The target is a predicted nucleotidyltransferase from Eubacteriales, possibly a single domain of it: MVQTNAVKENINKLINDLQKKNIRVSYIVLYGSHAKGRAGKDSDIDIAVISPDFGQNPLNDSKVVYKSIFNLDIEPNFDVKTFSLEEFEKNNHYFVKEIKRTGKKIYPSV

The starting binder is a nanobody (VHH): QVQLVESGGGLVQAGGSLRLSCAASGSISPSASVGWYRQAPGKQRELVAAIFGIDGTLYADSVKGRFTLSRDNAKNTVYLQMNSLKPEDTAVYYCNVRQGGNYWGQGTQVTVSS

Computed backbone of the complex, before any changes:
Amino acid sequence: MVQTNAVKENINKLINDLQKKNIRVSYIVLYGSHAKGRAGKDSDIDIAVISPDFGQNPLNDSKVVYKSIFNLDIEPNFDVKTFSLEEFEKNNHYFVKEIKRTGKKIYPSV
Amino acid sequence: QVQLVESGGGLVQAGGSLRLSCAASGSISPSASVGWYRQAPGKQRELVAAIFGIDGTLYADSVKGRFTLSRDNAKNTVYLQMNSLKPEDTAVYYCNVRQGGNYWGQGTQVTVSS
Repeated sequence: MVQTNAVKENINKLINDLQKKNIRVSYIVLYGSHAKGRAGKDSDIDIAVISPDFGQNPLNDSKVVYKSIFNLDIEPNFDVKTFSLEEFEKNNHYFVKEIKRTGKKIYPSV
Repeated sequence: QVQLVESGGGLVQAGGSLRLSCAASGSISPSASVGWYRQAPGKQRELVAAIFGIDGTLYADSVKGRFTLSRDNAKNTVYLQMNSLKPEDTAVYYCNVRQGGNYWGQGTQVTVSS
């Protein structure tokens, strides 16, 4: 199983915390070794967080998400990339193309 | 598995300095998130400082400009330099490493007298 109940619970905690900070979450995509079922025990879970409120200051966008992760005591730890909704929908970023090709959209839930 | 041991705590007068060290057993990835939390009696544990991603840093507003977090990968050690200490900084300080799992030290007491 690529996702566990703990990962789903932690994703929901993260989304709720970001929403309290007035950050809308459009998508969360699991990618990398955890999406492929090849993760080691001490591997972080690679996630992309996509928001219409991101894009103006990518370092600050990442800082906001990591601050939520650290305050929520999330385990396994997330390794986070942040993208604006525009970047994600337009497919004009190399890393977005790879994430869409290899990843699983885990939010919104299907 | 990673075990973390903090040291460098103690009693210090306001305005003084301490340097906390956190020695890890086992490998810490260069990409691991590392940091320090603190907990005063009767209060919730709070983030003090963290390194995330490759070079991102976070500091609590109450410690910005006074505390400096650093990592020495060759020594497998994380440091917190605490300057201009205030009585409000009195707490147990915990080292934290996030590397898949979430690893904590046992804590080191810092007491700042007025």

Residues are numbered sequentially along each chain, not by an antibody scheme. Every structure and binding effect described here, however plausible, is computed rather than measured.

The site on the target includes a helix bearing S62, K63, Y66, K67 and F70, and two acidic loops, one with D42 and D44, the other running from D73 to N77. The nanobody's S33, L47, A50, F52 and L58 gather around the target's F70, and its framework Y37 hydrogen-bonds to that residue's backbone. CDR3 reaches the loops through R98, G100, N102 and Y103. Each round alters the running best, which at first is the starting design.

## Round 1: L58D

L58D, in CDR2, is predicted to be highly damaging. The leucine lies against the target's K63, K67 and F70, whereas the aspartate variant has no reliable binding pose. Two nearby lysines might seem to invite an acid, but their long hydrocarbon stems also offer a nonpolar surface, which leucine probably covers better.

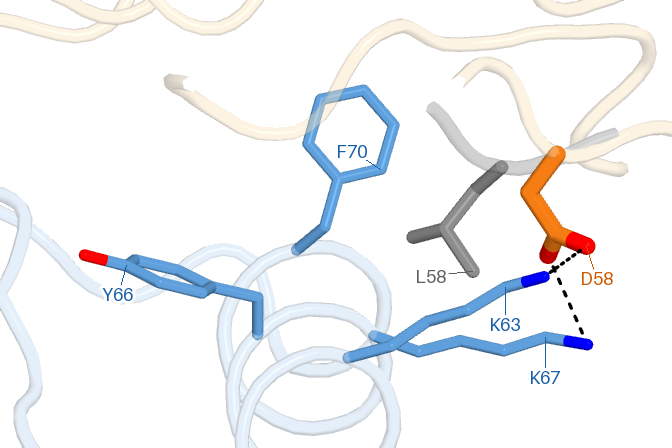
L58D beside target K63, Y66, K67 and F70, with the old side chain gray, the new one orange and target residues blue. In every panel, a dashed line is a polar contact in that particular model; a bond that most other predictions lack is treated as absent in the text.

## Round 2: F52L

With F52L, also in CDR2, predicted affinity decreases sharply. The phenylalanine spans S62, K63, Y66 and F70 on the target helix, and with leucine the model cannot place the binder confidently. Hydrophobicity alone seems insufficient here: leucine lacks the broad, flat face that suits two aromatic neighbours.

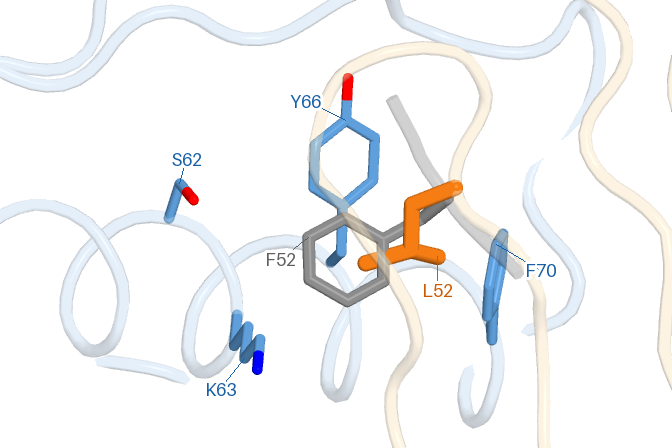
F52L with target S62, K63, Y66 and F70.

## Round 3: G100D

The CDR3 variant G100D is predicted to bind far worse. Glycine uses its backbone to hydrogen-bond with the target's D44 and with the backbone of N77. Aspartate yields no dependable pose, plausibly because it adds both bulk and negative charge where the main chain closely approaches an acidic loop.

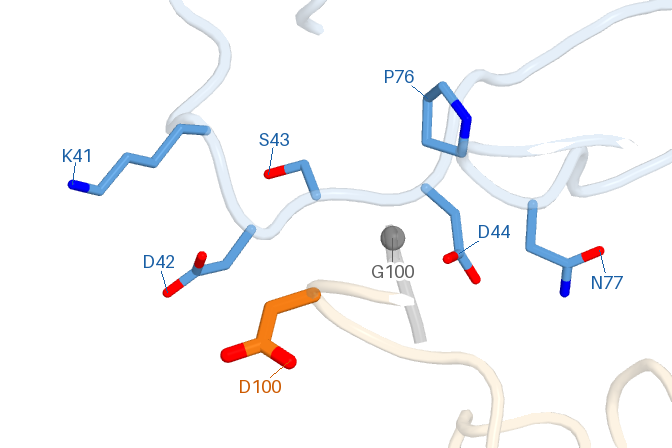
G100D near target D42, D44, P76 and N77.

## Round 4: A50W/G101P

Predicted binding is reduced by A50W/G101P. The binder's A50, in CDR2, touches the target's F70, while G101, in CDR3, only grazes D42 and E75. The variant's placement is uncertain. Tryptophan could crowd F70 and proline could restrict the loop, but their effects cannot be separated.

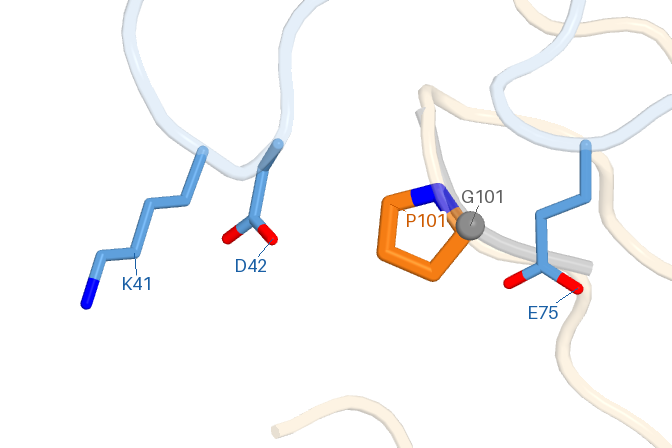
G101P, one of the paired changes, near target K41, D42 and E75.

## Round 5: G100K

G100K is inferior by the score. A pose is still obtained, but glycine's backbone bonds to the target's D44 and N77 are gone, and the lysine merely brushes D42. A charge that complements the loop apparently cannot make up for the close approach that glycine allows.

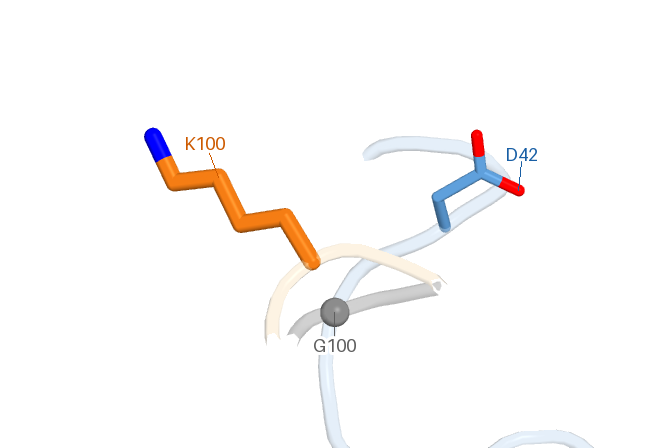
G100K and target D42, with the old binder laid onto the new pose.

## Round 6: R98M

R98M, in CDR3, greatly reduces predicted binding. Arginine hydrogen-bonds to the backbone of the target's F70 and I74, rests against F70 and N77, and forms a salt bridge with D73. Methionine keeps a long, flexible chain but has neither the charge nor the hydrogen-bond donors, which probably explains why no convincing pose emerges.

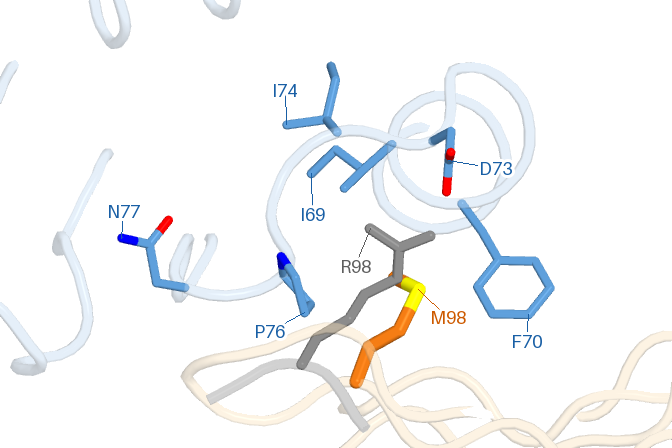
R98M among target F70, D73, I74 and N77.

## Round 7: F52E/L58E

The double change F52E/L58E is predicted to be severely damaging. Both original side chains cover the target helix, sharing K63 and F70, and with two glutamates the binding mode is unresolved. Together the changes replace much of CDR2's nonpolar face with groups that are costly to remove from water, though neither can be blamed individually from this round.

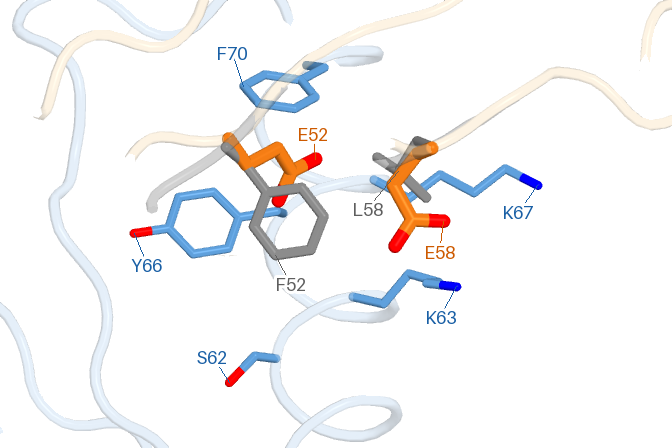
F52E/L58E laid onto the earlier design's pose, with target S62, K63, Y66, K67 and F70.

## Round 8: G53P

G53P, in CDR2, is predicted to be tolerated, with binding about the same. Glycine hardly reaches the target's Y66; proline sits against it, and the neighbouring binder residue F52 gains contact with the target's L59. The position evidently has room for a side chain, but the added contact brings no clear benefit, and the change is not kept.

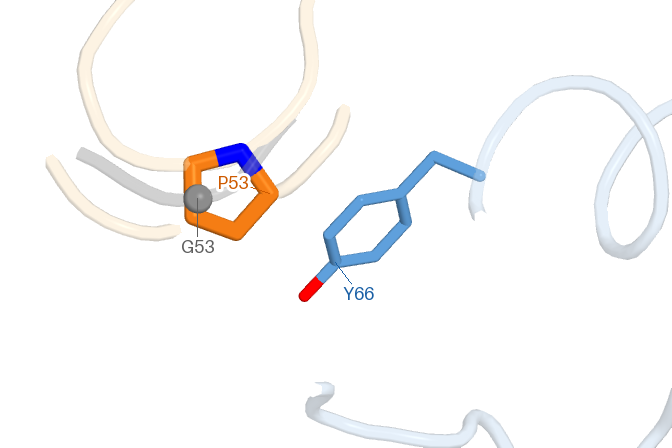
G53P next to target Y66.

## Round 9: L58E

On its own, L58E causes a large decrease in predicted affinity. Leucine's contacts with the target's K63, K67 and F70 give way to an uncertain pose. Glutamate reaches further than aspartate yet does similarly poorly, suggesting that round 1 reflects a loss of nonpolar packing rather than an acid too short to reach the lysines.

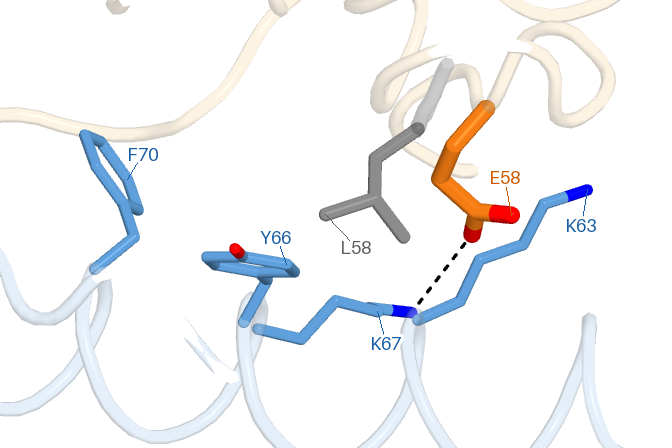
L58E beside target K63, Y66, K67 and F70.

## Round 10: S33R

S33R, in CDR1, is predicted to bind much worse. The small serine fits against the target's F70, while the arginine variant cannot be docked with confidence. A long, charged side chain is probably hard to accommodate beside a ring that other binder residues already surround.

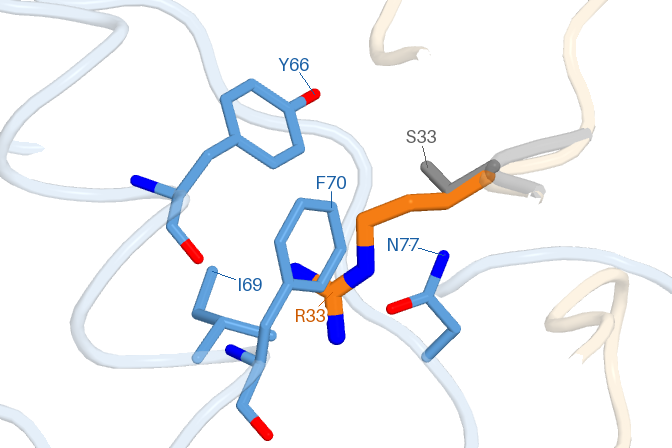
S33R laid onto the earlier design's pose, with target Y66, I69, F70 and N77.

## Round 11: L58H

Predicted binding is greatly reduced with L58H. No trustworthy pose replaces leucine's fit against the target's K63, K67 and F70. Histidine is mostly neutral, so negative charge is unlikely to be the whole problem at this position. All three replacements so far are more polar than leucine and differently shaped.

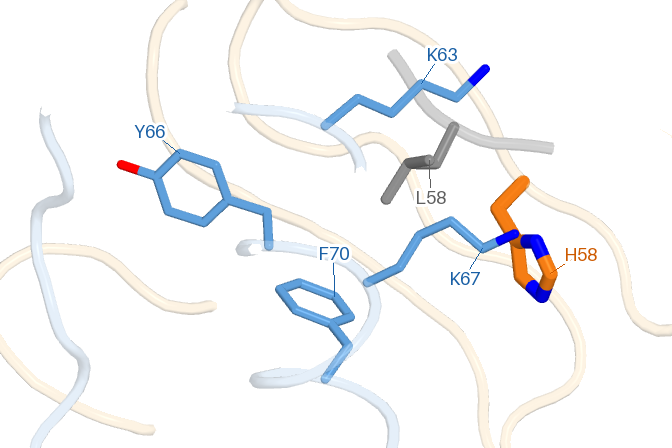
L58H beside target K63, Y66, K67 and F70.

## Round 12: L58F/R98H

L58F/R98H is far inferior by the score. It alters both the leucine on the target helix and the arginine bonded to the target's F70, D73 and I74, leaving the pose in doubt. Histidine lacks arginine's reach and dependable charge. Because R98 changes too, the round does not establish whether phenylalanine could serve at 58.

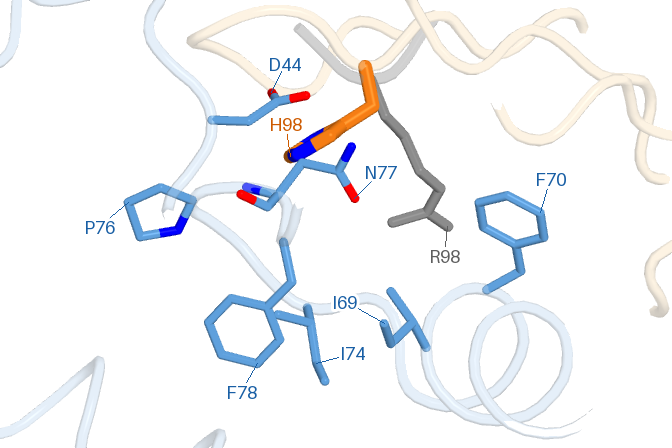
R98H, from the pair, laid onto the earlier design's pose near target F70, I74, P76 and N77.

## Round 13: R98V/N102D

For R98V/N102D, predicted affinity decreases steeply. In the running best, both CDR3 residues engage the target's D73, and N102 also touches E75. The variant has no secure pose. Valine cannot make arginine's polar contacts, and aspartate would face two like charges; either or both could be responsible.

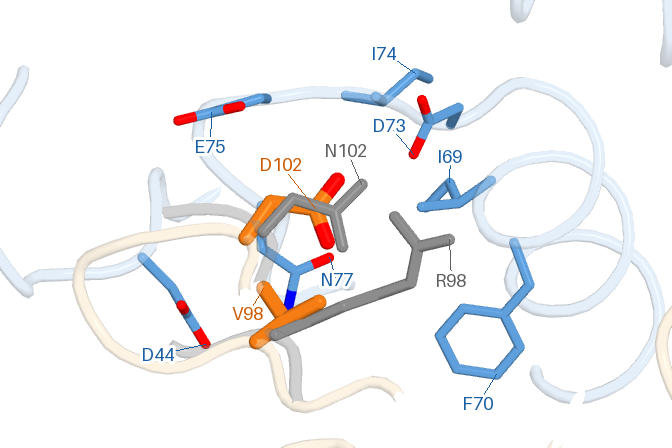
R98V/N102D laid onto the earlier design's pose, with target F70, D73, I74, E75 and N77.

## Round 14: G100L

G100L is predicted to bind worse. Glycine's backbone bonds to the target's D44 and N77 are again at stake, and the leucine variant is not reliably positioned. Acidic, basic and nonpolar replacements have now all scored lower, which points to a need for glycine's small size or backbone freedom.

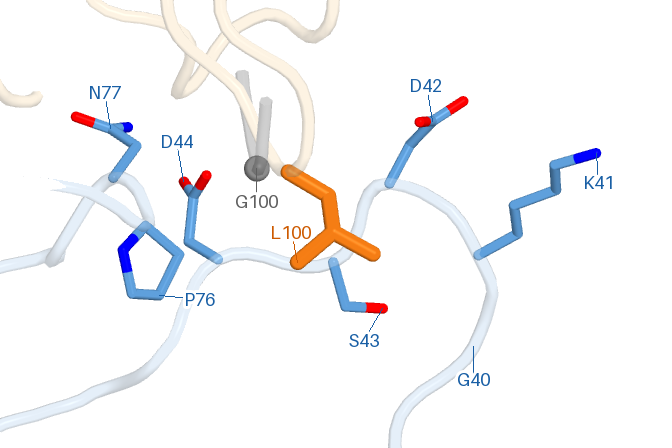
G100L near target D42, S43, D44 and N77.

## Round 15: A50Q

A50Q is predicted to be strongly damaging. Alanine's methyl group meets the target's F70, and glutamine leaves the complex poorly defined. A larger side chain may disturb this snug contact. Size cannot be the only factor, however, since the tryptophan-containing pair in round 4 loses less, a difference the contacts do not explain.

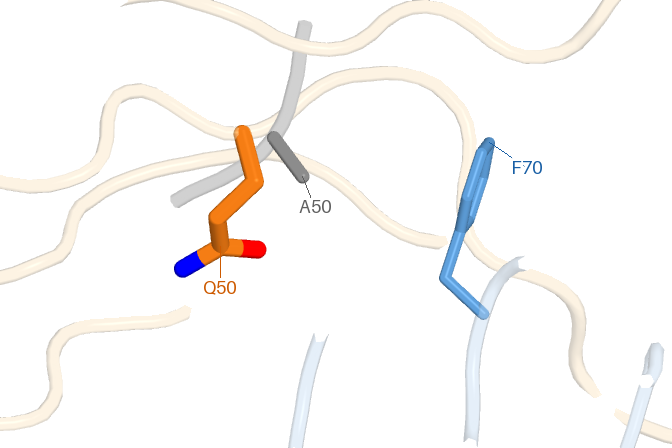
A50Q against target F70.

## Round 16: G101R

G101R is predicted to be advantageous and becomes the running best. Where glycine scarcely touches the target's D42 and E75, arginine forms a salt bridge with D42. It also comes near the like-charged K41, but the acidic surroundings appear to outweigh that repulsion. Unlike its neighbour at 100, this glycine has little contact to lose.

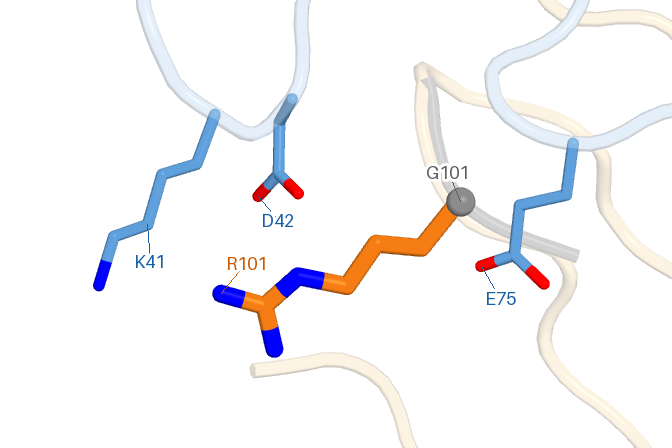
G101R with target K41, D42 and E75.

## Round 17: R101E

Reversing the new charge with R101E reduces predicted binding. The salt bridge disappears, and the glutamate sits close to the target's acidic D42 and E75. The binder's N102 also loses a backbone hydrogen bond to E75 that is present in the running best. The result supports an electrostatic reading of round 16, and R101 stays.

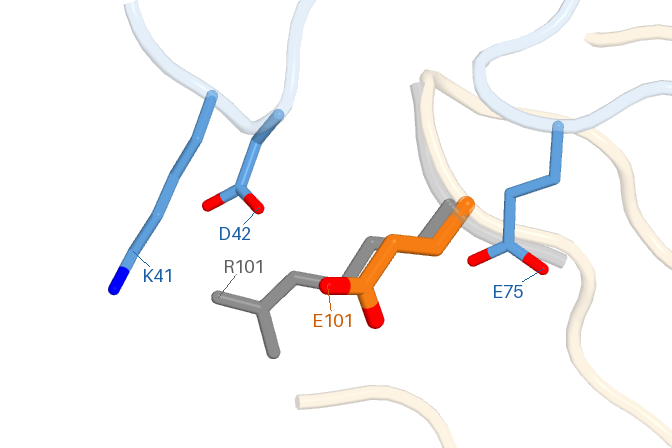
R101E with target K41, D42 and E75.

## Round 18: G53N/N102Q

With G53N/N102Q, predicted binding is improved, and both changes join R101 in the running best. In CDR2, N53 lies against the target's Y66 and hydrogen-bonds to it, where glycine has no steady contact. In CDR3, Q102 keeps asparagine's hydrogen bond to D73 and its backbone bond to E75, but no longer packs against E75.

Elsewhere, the binder's R98 loses its salt bridge with D73, and R101 is no longer close to the target's K41. The new bond to Y66 is an attractive explanation, since proline's packing alone makes no difference, but neither change is tested separately.

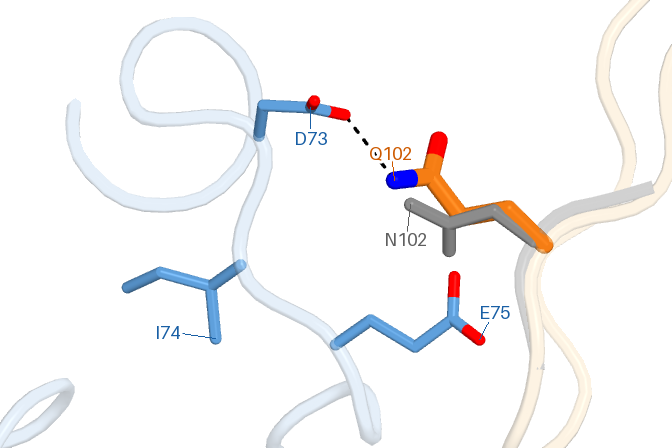
N102Q, one of the paired changes, with target D73, I74 and E75.

## Round 19: S33N

Predicted affinity increases with S33N, which is carried forward. Asparagine preserves serine's contact with the target's F70 and adds a hydrogen bond to N77. Read alongside S33R, made on the starting design, this suggests room for a modest polar extension but not for a long, charged one.

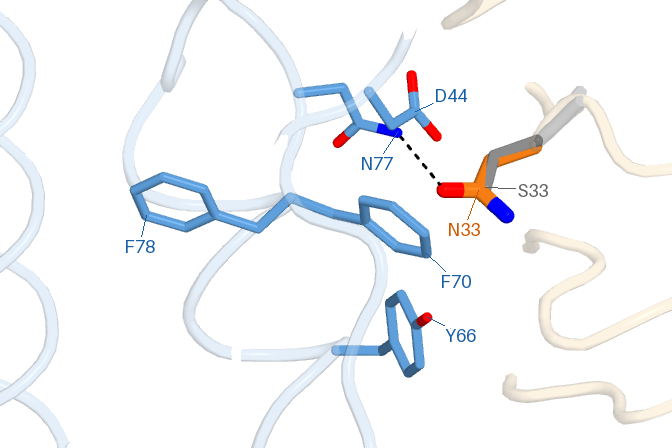
S33N near target D44, Y66, F70 and N77.

## The resulting design

The overall best is S33N/G53N/G101R/N102Q: QVQLVESGGGLVQAGGSLRLSCAASGSISPSANVGWYRQAPGKQRELVAAIFNIDGTLYADSVKGRFTLSRDNAKNTVYLQMNSLKPEDTAVYYCNVRQGRQYWGQGTQVTVSS

It is predicted to bind far better than the starting design, with a confidently modelled interface. In this model, the binder's framework D61 forms a salt bridge with the target's K67, and R101 rests against E75. The bridge from R101 to D42 is not evident, so that particular pairing may not be essential.

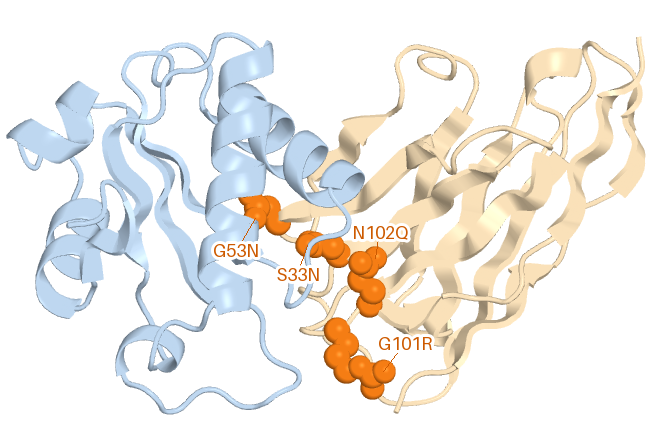
The final complex, with the target pale blue, the binder pale orange and the side chains that differ from the start as orange spheres.

## What this target wants

The predictions favor a close, largely nonpolar fit around the target's F70 and its helix: a small alanine at binder position 50, aromatic phenylalanine at 52 and leucine at 58. Framework Y37 and L47 also contact F70, though neither is varied here. In CDR3 they favor arginine at 98, probably for its hydrogen bonds to the target backbone, since its salt bridge is lost in an improved design. Glycine is preferred at 100, where the main chain does the binding.

Predicted gains come from around this core. Asparagine at 33 reaches the target's N77, and arginine at 101 complements the acidic loops. Asparagine at 53, bonded to Y66, and glutamine at 102, bonded to D73, are supported only as a pair.

The predictions argue against acids or histidine at 58, despite the nearby lysines, and against leucine at 52, glutamine at 50 or arginine at 33. They also disfavor replacing R98 or G100, and placing a negative charge at 100 or 101, beside the target's acidic loops.